User: How does this minibinder sit on its target, UPF0311 protein CA_C3321 from Clostridium acetobutylicum?

Target: MDITNIKEMNYEEVFSITITVDKPILIGQDDIVGRRQLIPIISGKVSGNNFNGKVLPGGIDSQIVRPDGKCELSARYAIRLDDGAAIYIENNGIRTVPDEYIEAVKSGEFVDPNAYYFRTIPTFETYSPKYKWMMNHIFVCCASRLPENVLLKFYKIS

Starting design: MTRHERFQRRERRMLGMIAWLLEEEGMSVDEFLEMLRDNGMSDEEIVAFLEAAIDAAEEEEKPLLRQLYERARELAAAR

A model of the two together, with the target as the first chain:
């Protein structure tokens, strides 16, 4: 048996979500902890091949911007697909922004996503047999910040 | 930075967003317009926004914006 013939990693975009967010809620800021803010998740649209639906209200993205500028994100929300299935999502990651764009990103202005690094690792929980395969795969998101939205592209690692 | 420079910077960033979404990200014209409505813009606000964007754009940017504008007007008339 040849154990050196390990399958290489592949990835495939499976679906995207355009999340609509509300005004950030500033919790606090100092030079040691950083800036903690909560970003309410109001709604959104899920788009994919036979994977379409909406983002349910009531989600939240808890962000901490560290003193060095790195943003750590921890979001929890759910989607409902057009066939009635619901999927719970936890999505954690980081965003690092070059110094020249920090103020623009902080103020919610558009910056070309190629100018910064914004990647997250989602996990899924679902009670629908049709979608349980999502719980048995690793995904990575490429994320883009827009003035009132977050655009997420979900890539399955295979 | 002066008030004029801040206004110009924000305007250029918004134009950059439109180009990036449609040309790089591959969002369709209808998807982009739907996103604006989902964010709370009325048909009238969308048309006015696109008119202002066209006025501010460089000549090479205008064709994409006019496509958005004409489609926004079509959708507004159908409602």
């Amino acid at each position: 048996m040849d154990i050196t013939n390990i399958k290489e990693m592949n990835y495939e975009e499976v679906f995207s979500i355009t999340i609509t967010v509300d005004k950030p809620i500033l919790i606090g800021q100092d030079d040691i902890v950083g800036r903690r803010q909560l970003i309410p998740i109001i709604s959104g649209k899920v788009s994919g091949n036979n994977f379409n639906g909406k983002v349910l209200p009531g989600g939240i993205d808890s962000q901490i911007v560290r003193p060095d500028g790195k943003c750590e994100l921890s979001a929890r929300y759910a989607i409902r697909l057009d066939d009635g299935a619901a999927i719970y999502i936890e999505n954690n990651g980081i965003r690092t922004v070059p110094d020249e764009y920090i103020e623009a990103v902080k103020s919610g202005e558009f910056v070309d996503p190629n100018a910064y690094y914004f990647r997250t690792i989602p996990t899924f929980e679902t009670y629908s047999p049709k979608y349980k395969w999502m719980m048995n795969h690793i995904f990575v998101c490429c994320a883009s910040r827009l003035p009132e939205n977050v655009l997420l592209k979900f890539y399955k690692i295979s | 930075m002066t008030r004029h420079e801040r206004f110009q910077r924000r305007e250029r960033r918004m134009l950059g967003m439109i180009a990036w979404l449609l040309e790089e990200e591959g969002m369709s014209v209808d998807e982009f317009l739907e996103m604006l409505r989902d964010n709370g813009m009325s048909d009238e606000e969308i048309v006015a926004f696109l008119e202002a964007a066209i006025d501010a754009a460089e000549e090479e940017e205008k064709p994409l914006l006019r496509q958005l504008y004409e489609r926004a007007r079509e959708l507004a008339a159908a409602r």

Expert: All structures and binding effects here come from computation, not measurement. On binder helix 1, M17, W20 and L21 cover a largely nonpolar target patch around F110, L146 and L151, flanked by salt bridges to target E109 and K153. Helix 2 lies against target strand residues T18, T20, K45 and N149.

User: The first trial combines R13V, M14Y and W20R on helix 1. R13 touches target A104 and pairs with E109, M14 grazes target P147, and W20 rests on target F110, P113, S144 and L151. Can I order it without worrying about losing binding?

Expert: No, predicted binding drops sharply, and no reliable pose emerges. Putting a charge where W20's ring sits is a plausible cause, though the substitutions are not separated.

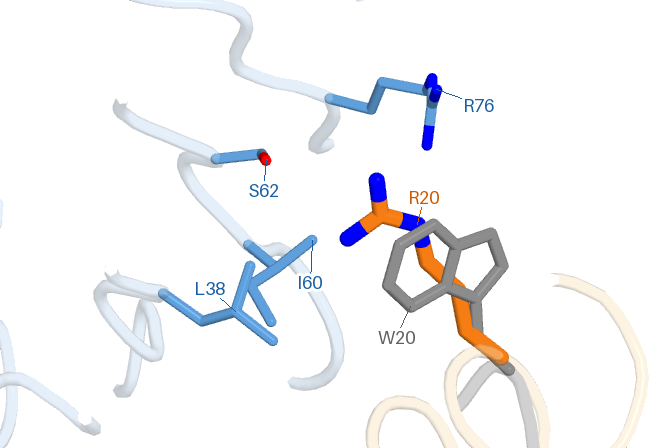
W20R, with the old binder overlaid on the new pose, shows the old side chain in gray, the new in orange, and target L38, I60, S62 and R76 in blue. Only one of the repeated predictions is pictured each time, with dashes for its possible hydrogen bonds; the discussion ignores those that don't recur across predictions.

User: In which direction do R13N, W20F and E25Y push binding? R13 and W20 sit as before, while E25 touches target L151 and pairs with K153.

Expert: Nowhere; predicted binding stays put. N13 meets target F110, F20 keeps target P113 and S144, and Y25 lies against target L151 and K153, with a backbone hydrogen bond to the latter. A smaller aromatic seems acceptable at position 20 in this company.

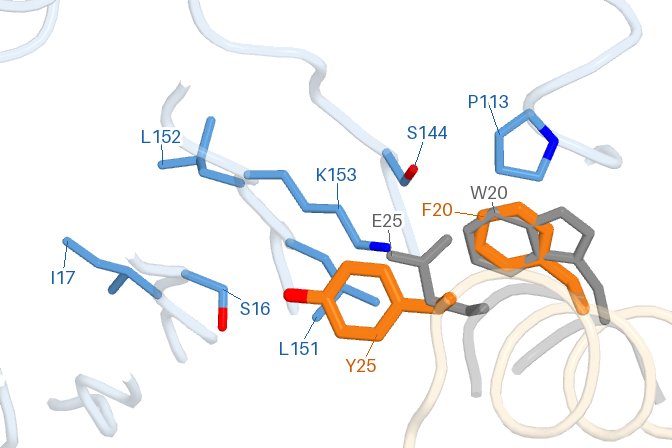
W20F and E25Y appear with target P113, S144, L151 and K153.

User: L21 leans on target L146. Does L21W undermine what the running best, still the starting design, does well?

Expert: Yes, it is predicted to undermine binding severely. The binder's placement becomes uncertain, perhaps because tryptophan is too bulky for the space leucine fills.

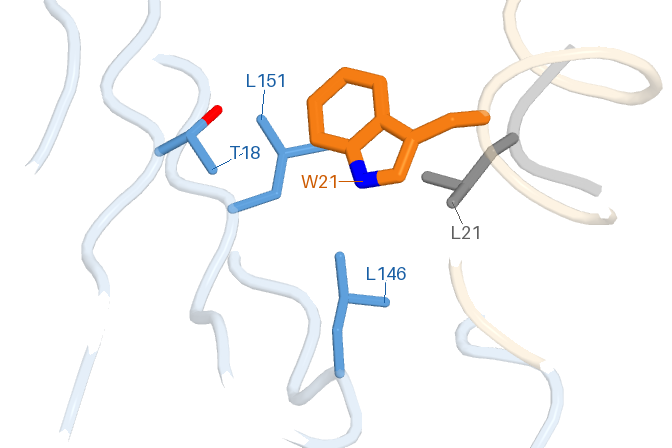
L21W appears with target T18, L146 and L151.

User: On helix 2, N39 hydrogen-bonds to target T20 and N149 and touches E148. Does N39R weaken the interaction?

Expert: Yes, the modelled interaction weakens, with no dependable pose. A long arginine probably cannot reproduce the short amide's hydrogen bonds.

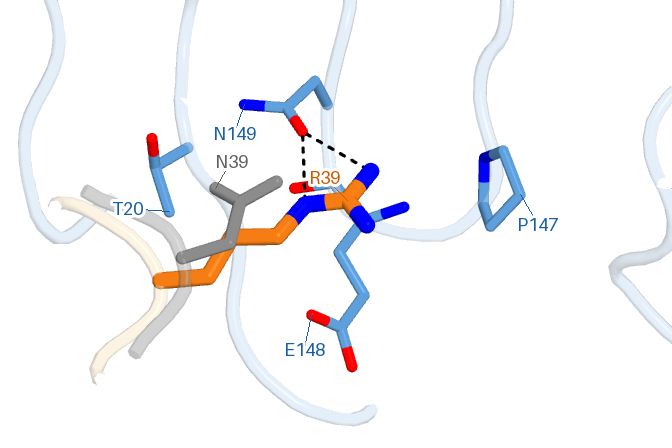
N39R appears with target T20, P147, E148 and N149.

User: M14 only brushes target P147. With M14Y alone, would the binder hold on more firmly?

Expert: Yes, slightly more firmly in the prediction, and M14Y is carried forward. Y14 settles against target P147, as aromatic rings often do with proline. Some contacts with target E109 and E148 disappear, possibly limiting the gain.

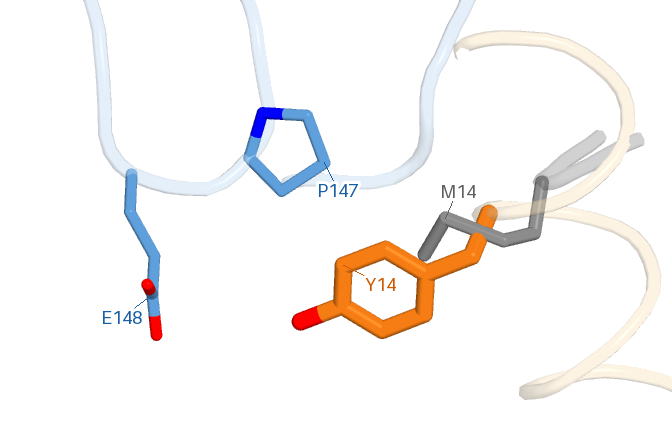
M14Y appears with target P147 and E148.

User: L15 and E24 make no lasting contact, while E34 pairs with target K45. Were the binder to carry L15V, E24D and E34D, how would it fare?

Expert: Likely on par with the running best, which stays. The shorter D34 hardly reaches target K45, but new contacts from binder R6, F7 and R10 may compensate.

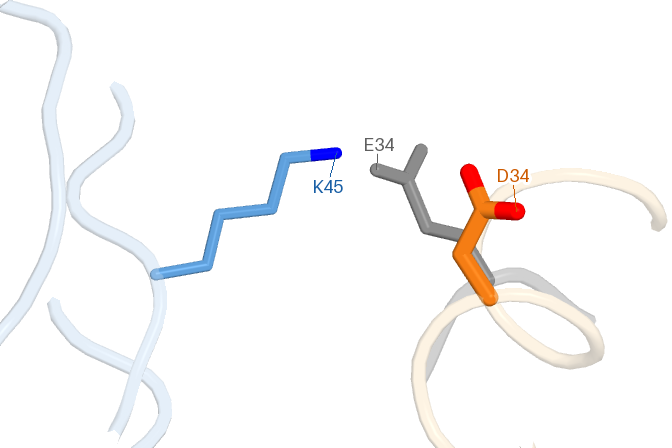
E34D appears with target K45.

User: Can I order G16P, E23K and E25A without losing binding? On helix 1, G16 skims target F110, E23 has no steady partner, and E25 meets target L151 and K153.

Expert: Yes, binding is predicted to improve, and all three join the running best. P16 presses on target F110, K23 stays free, and A25 trades the salt bridge for a backbone hydrogen bond to target K153. The added nonpolar contact may help, but no single substitution can take the credit.

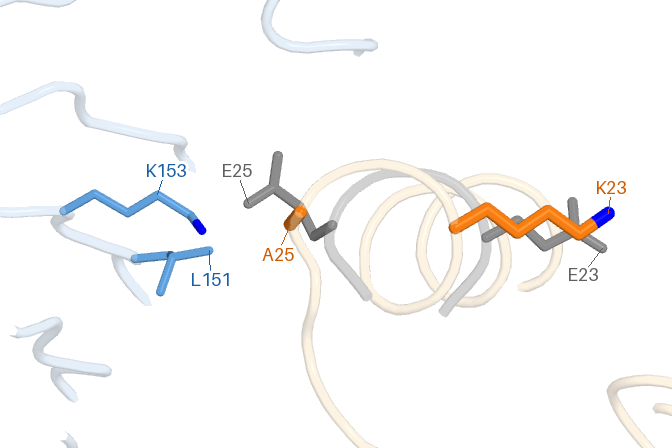
E25A and E23K appear with target L151 and K153.

User: In which direction do R3K, Q8G and P16G push binding? Of the old residues, only P16 steadily touches the target, at F110.

Expert: Slightly downward, as computed. K3 and G8 stay free, and G16 nearly loses target F110, though contacts appear elsewhere. Lost packing or glycines loosening helix 1 could explain it.

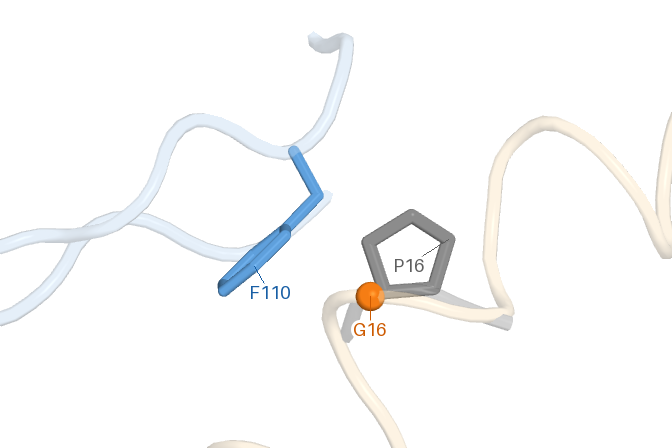
P16G appears with target F110.

User: R6 has no steady partner, while on helix 2, E31 grazes target S47 and E34 pairs with target K45. Do R6Y, E31N and E34W undermine the running best?

Expert: No, they build on its predicted binding and are carried forward. Y6 meets target P147, N31 touches target K45, and W34 covers target T18, G44 and K45. Binder D38 gains hydrogen bonds to target T20 and S43, while Y14, P16 and N39 lose contacts. A broad ring may suit this strand surface, though its effect is not isolated.

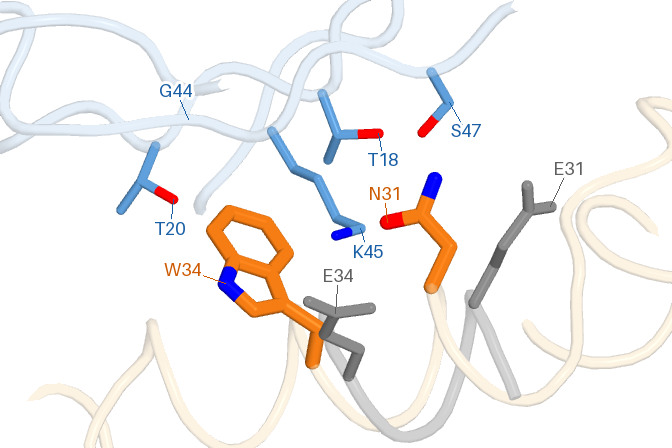
E34W and E31N appear with target T18, T20, G44, K45 and S47.

User: M17 nestles against target F110 and P147, N31 touches target K45, and L75 on helix 4 has no steady contact. Do M17S, N31E and L75I weaken the interaction?

Expert: Yes, the predicted interaction weakens greatly, leaving no trustworthy pose. Small, polar serine probably cannot replace methionine's nonpolar packing, although the other substitutions may contribute.

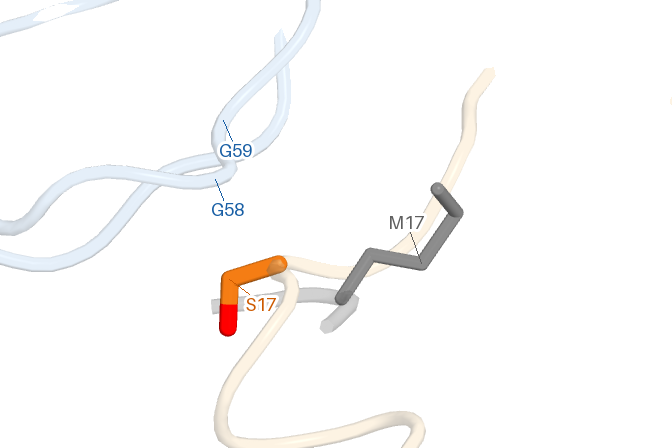
M17S appears with target G58 and G59, the old binder overlaid on the new pose.

User: With Y6R, M17S and F32Y, would the binder hold on more firmly? Y6 touches target P147, M17 sits as before, and F32 has no steady partner.

Expert: No, far less firmly in the prediction, again without a settled placement. M17S is common to both trials, making it the leading suspect.

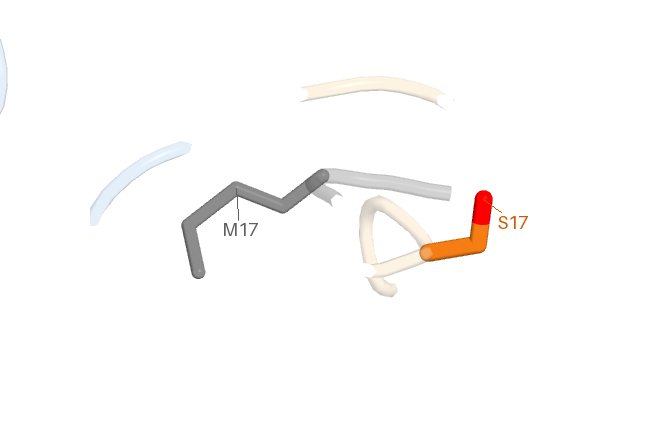
M17S appears with the old binder overlaid on the new pose and no target residue close enough to draw.

User: Y6 touches target P147, L21 target L146, and W34 target T18, G44 and K45. How would a binder carrying Y6E, L21G and W34E fare?

Expert: Likely far worse than the running best. The pose shifts, E6 and G21 make no lasting contact, E34 pairs with target K45, and binder D38 loses its hydrogen bonds. Glycine may leave a gap beside target L146 and destabilize helix 1.

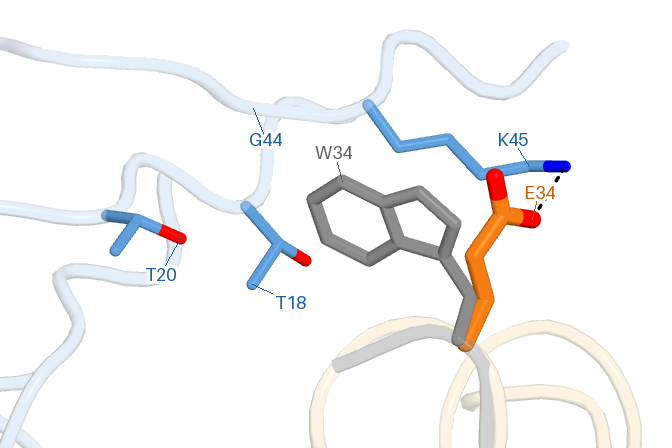
W34E appears with target T18, T20, G44 and K45.

User: R3 now hydrogen-bonds to the backbone of target V21 and touches E148, while Y6 and N31 meet target P147 and K45. Can I order R3K, Y6R and N31E without losing binding?

Expert: Yes, binding is expected to hold steady, and the running best stays. K3 and R6 disengage, while E31 hydrogen-bonds to target S47. Tolerance of Y6R and N31E strengthens the case against M17S.

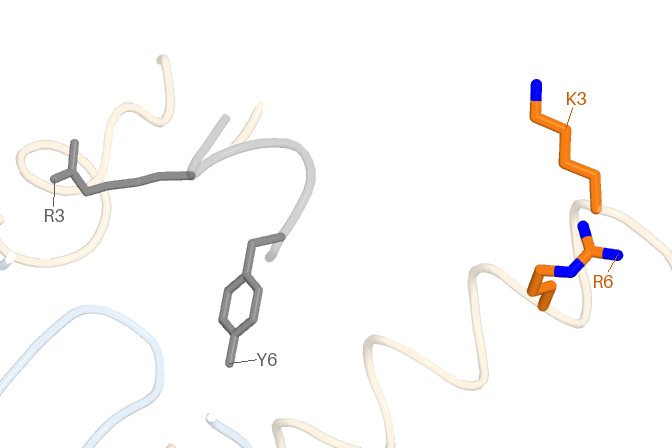
R3K and Y6R appear with the old binder overlaid on the new pose and no target residue within drawing range.

User: R10 lacks a steady contact, W20 covers its patch around target P113, and M35 touches target T18 and N149. In which direction do R10Y, W20Y and M35S push binding?

Expert: Steeply downward in the prediction, with no credible pose. Since phenylalanine is tolerated at position 20, a smaller ring alone seems insufficient to explain it. Tyrosine's hydroxyl or the loss of M35's packing could be responsible.

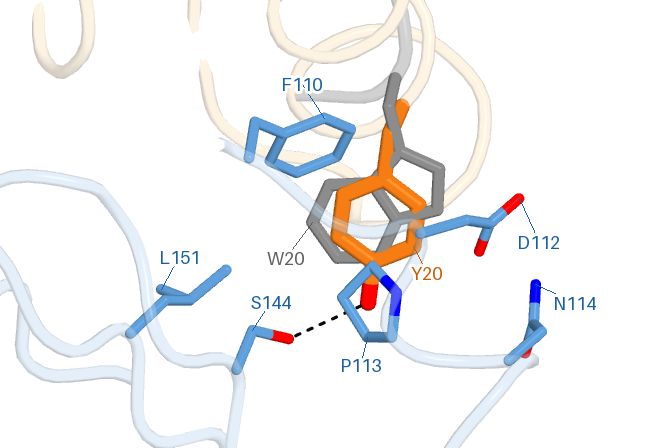
W20Y appears with target F110, P113, S144 and L151.

User: Does Y6R alone, removing the ring on target P147, undermine the running best?

Expert: No, predicted binding keeps pace, though the substitution is not kept. R6 has no steady partner, but binder Y14 takes up target P147 and binder R10 pairs with target E148. Y6 therefore looks dispensable.

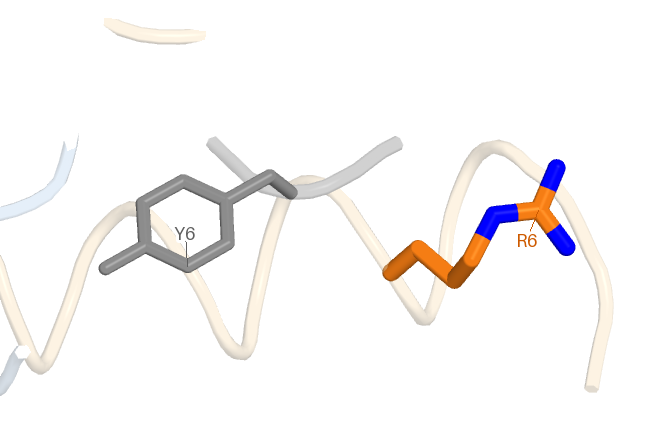
Y6R appears with the old binder overlaid on the new pose and no target residue near enough to draw.

User: R3 and Y6 sit as before, and A78 on helix 4 has no steady contact. Do R3L, Y6E and A78R weaken the interaction?

Expert: No, the modelled interaction is essentially unaffected, and the running best stands. None of the new residues engages the target, but binder R13 and Y14 find target E148, perhaps compensating.

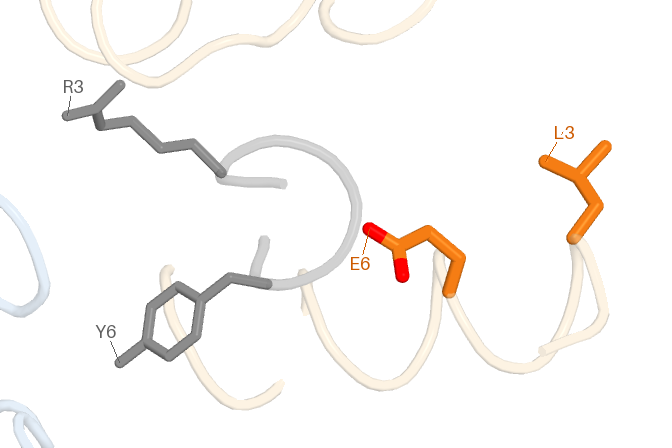
R3L and Y6E appear with the old binder overlaid on the new pose and no target residue in range.

User: With Y6E, N31E and W34D, would the binder hold on more firmly? The old residues cover target P147, K45, T18 and G44.

Expert: No, it is predicted to hold about as firmly as before. E6 is free, E31 hydrogen-bonds to target S47, and D34 pairs with target K45. Acids at binder positions 6 and 34 are tolerated here, which points to L21G in the earlier trial with Y6E and W34E.

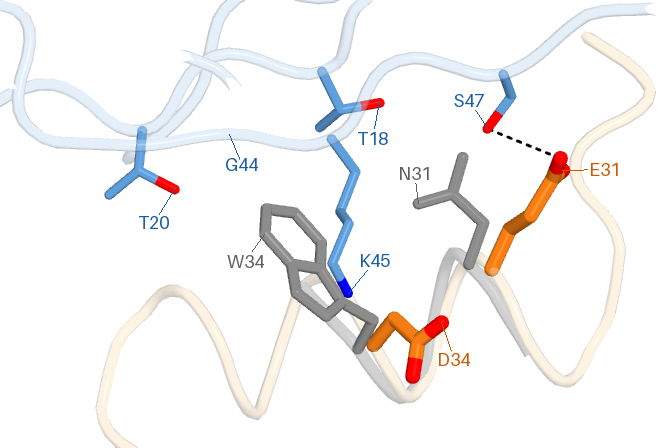
W34D and N31E appear with target T18, T20, G44, K45 and S47.

User: Which design is best overall?

Expert: The one carrying R6Y, M14Y, G16P, E23K, E25A, E31N and E34W: MTRHEYFQRRERRYLPMIAWLLKEAGMSVDNFLWMLRDNGMSDEEIVAFLEAAIDAAEEEEKPLLRQLYERARELAAAR

Its predicted binding is far better than the starting design's, with moderate confidence in the modelled interface.

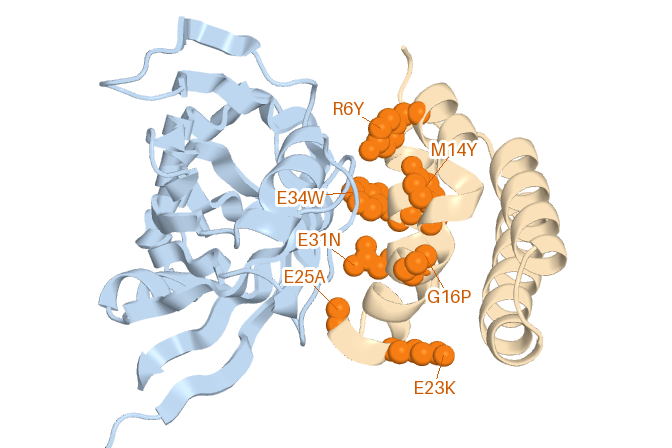
The final complex shows the target in pale blue and the binder in pale orange, with side chains that differ from the start as orange spheres.

User: What does this target want from a binder?

Expert: The predictions favor a nonpolar core on helix 1: methionine at 17 against target F110 and P147, tryptophan or possibly phenylalanine at 20 against target P113, and leucine at 21 against target L146. On helix 2, they favor keeping M35 and the short amide N39 beside target N149. Y14 helps slightly, and P16 and W34 belong to favorable combinations. Binder positions 3, 6, 31 and 34 accept varied side chains.

They argue against tryptophan at 21 and arginine at 39. From combined substitutions only, they also disfavor serine at 17 or 35, glycine at 21, and arginine or tyrosine at 20.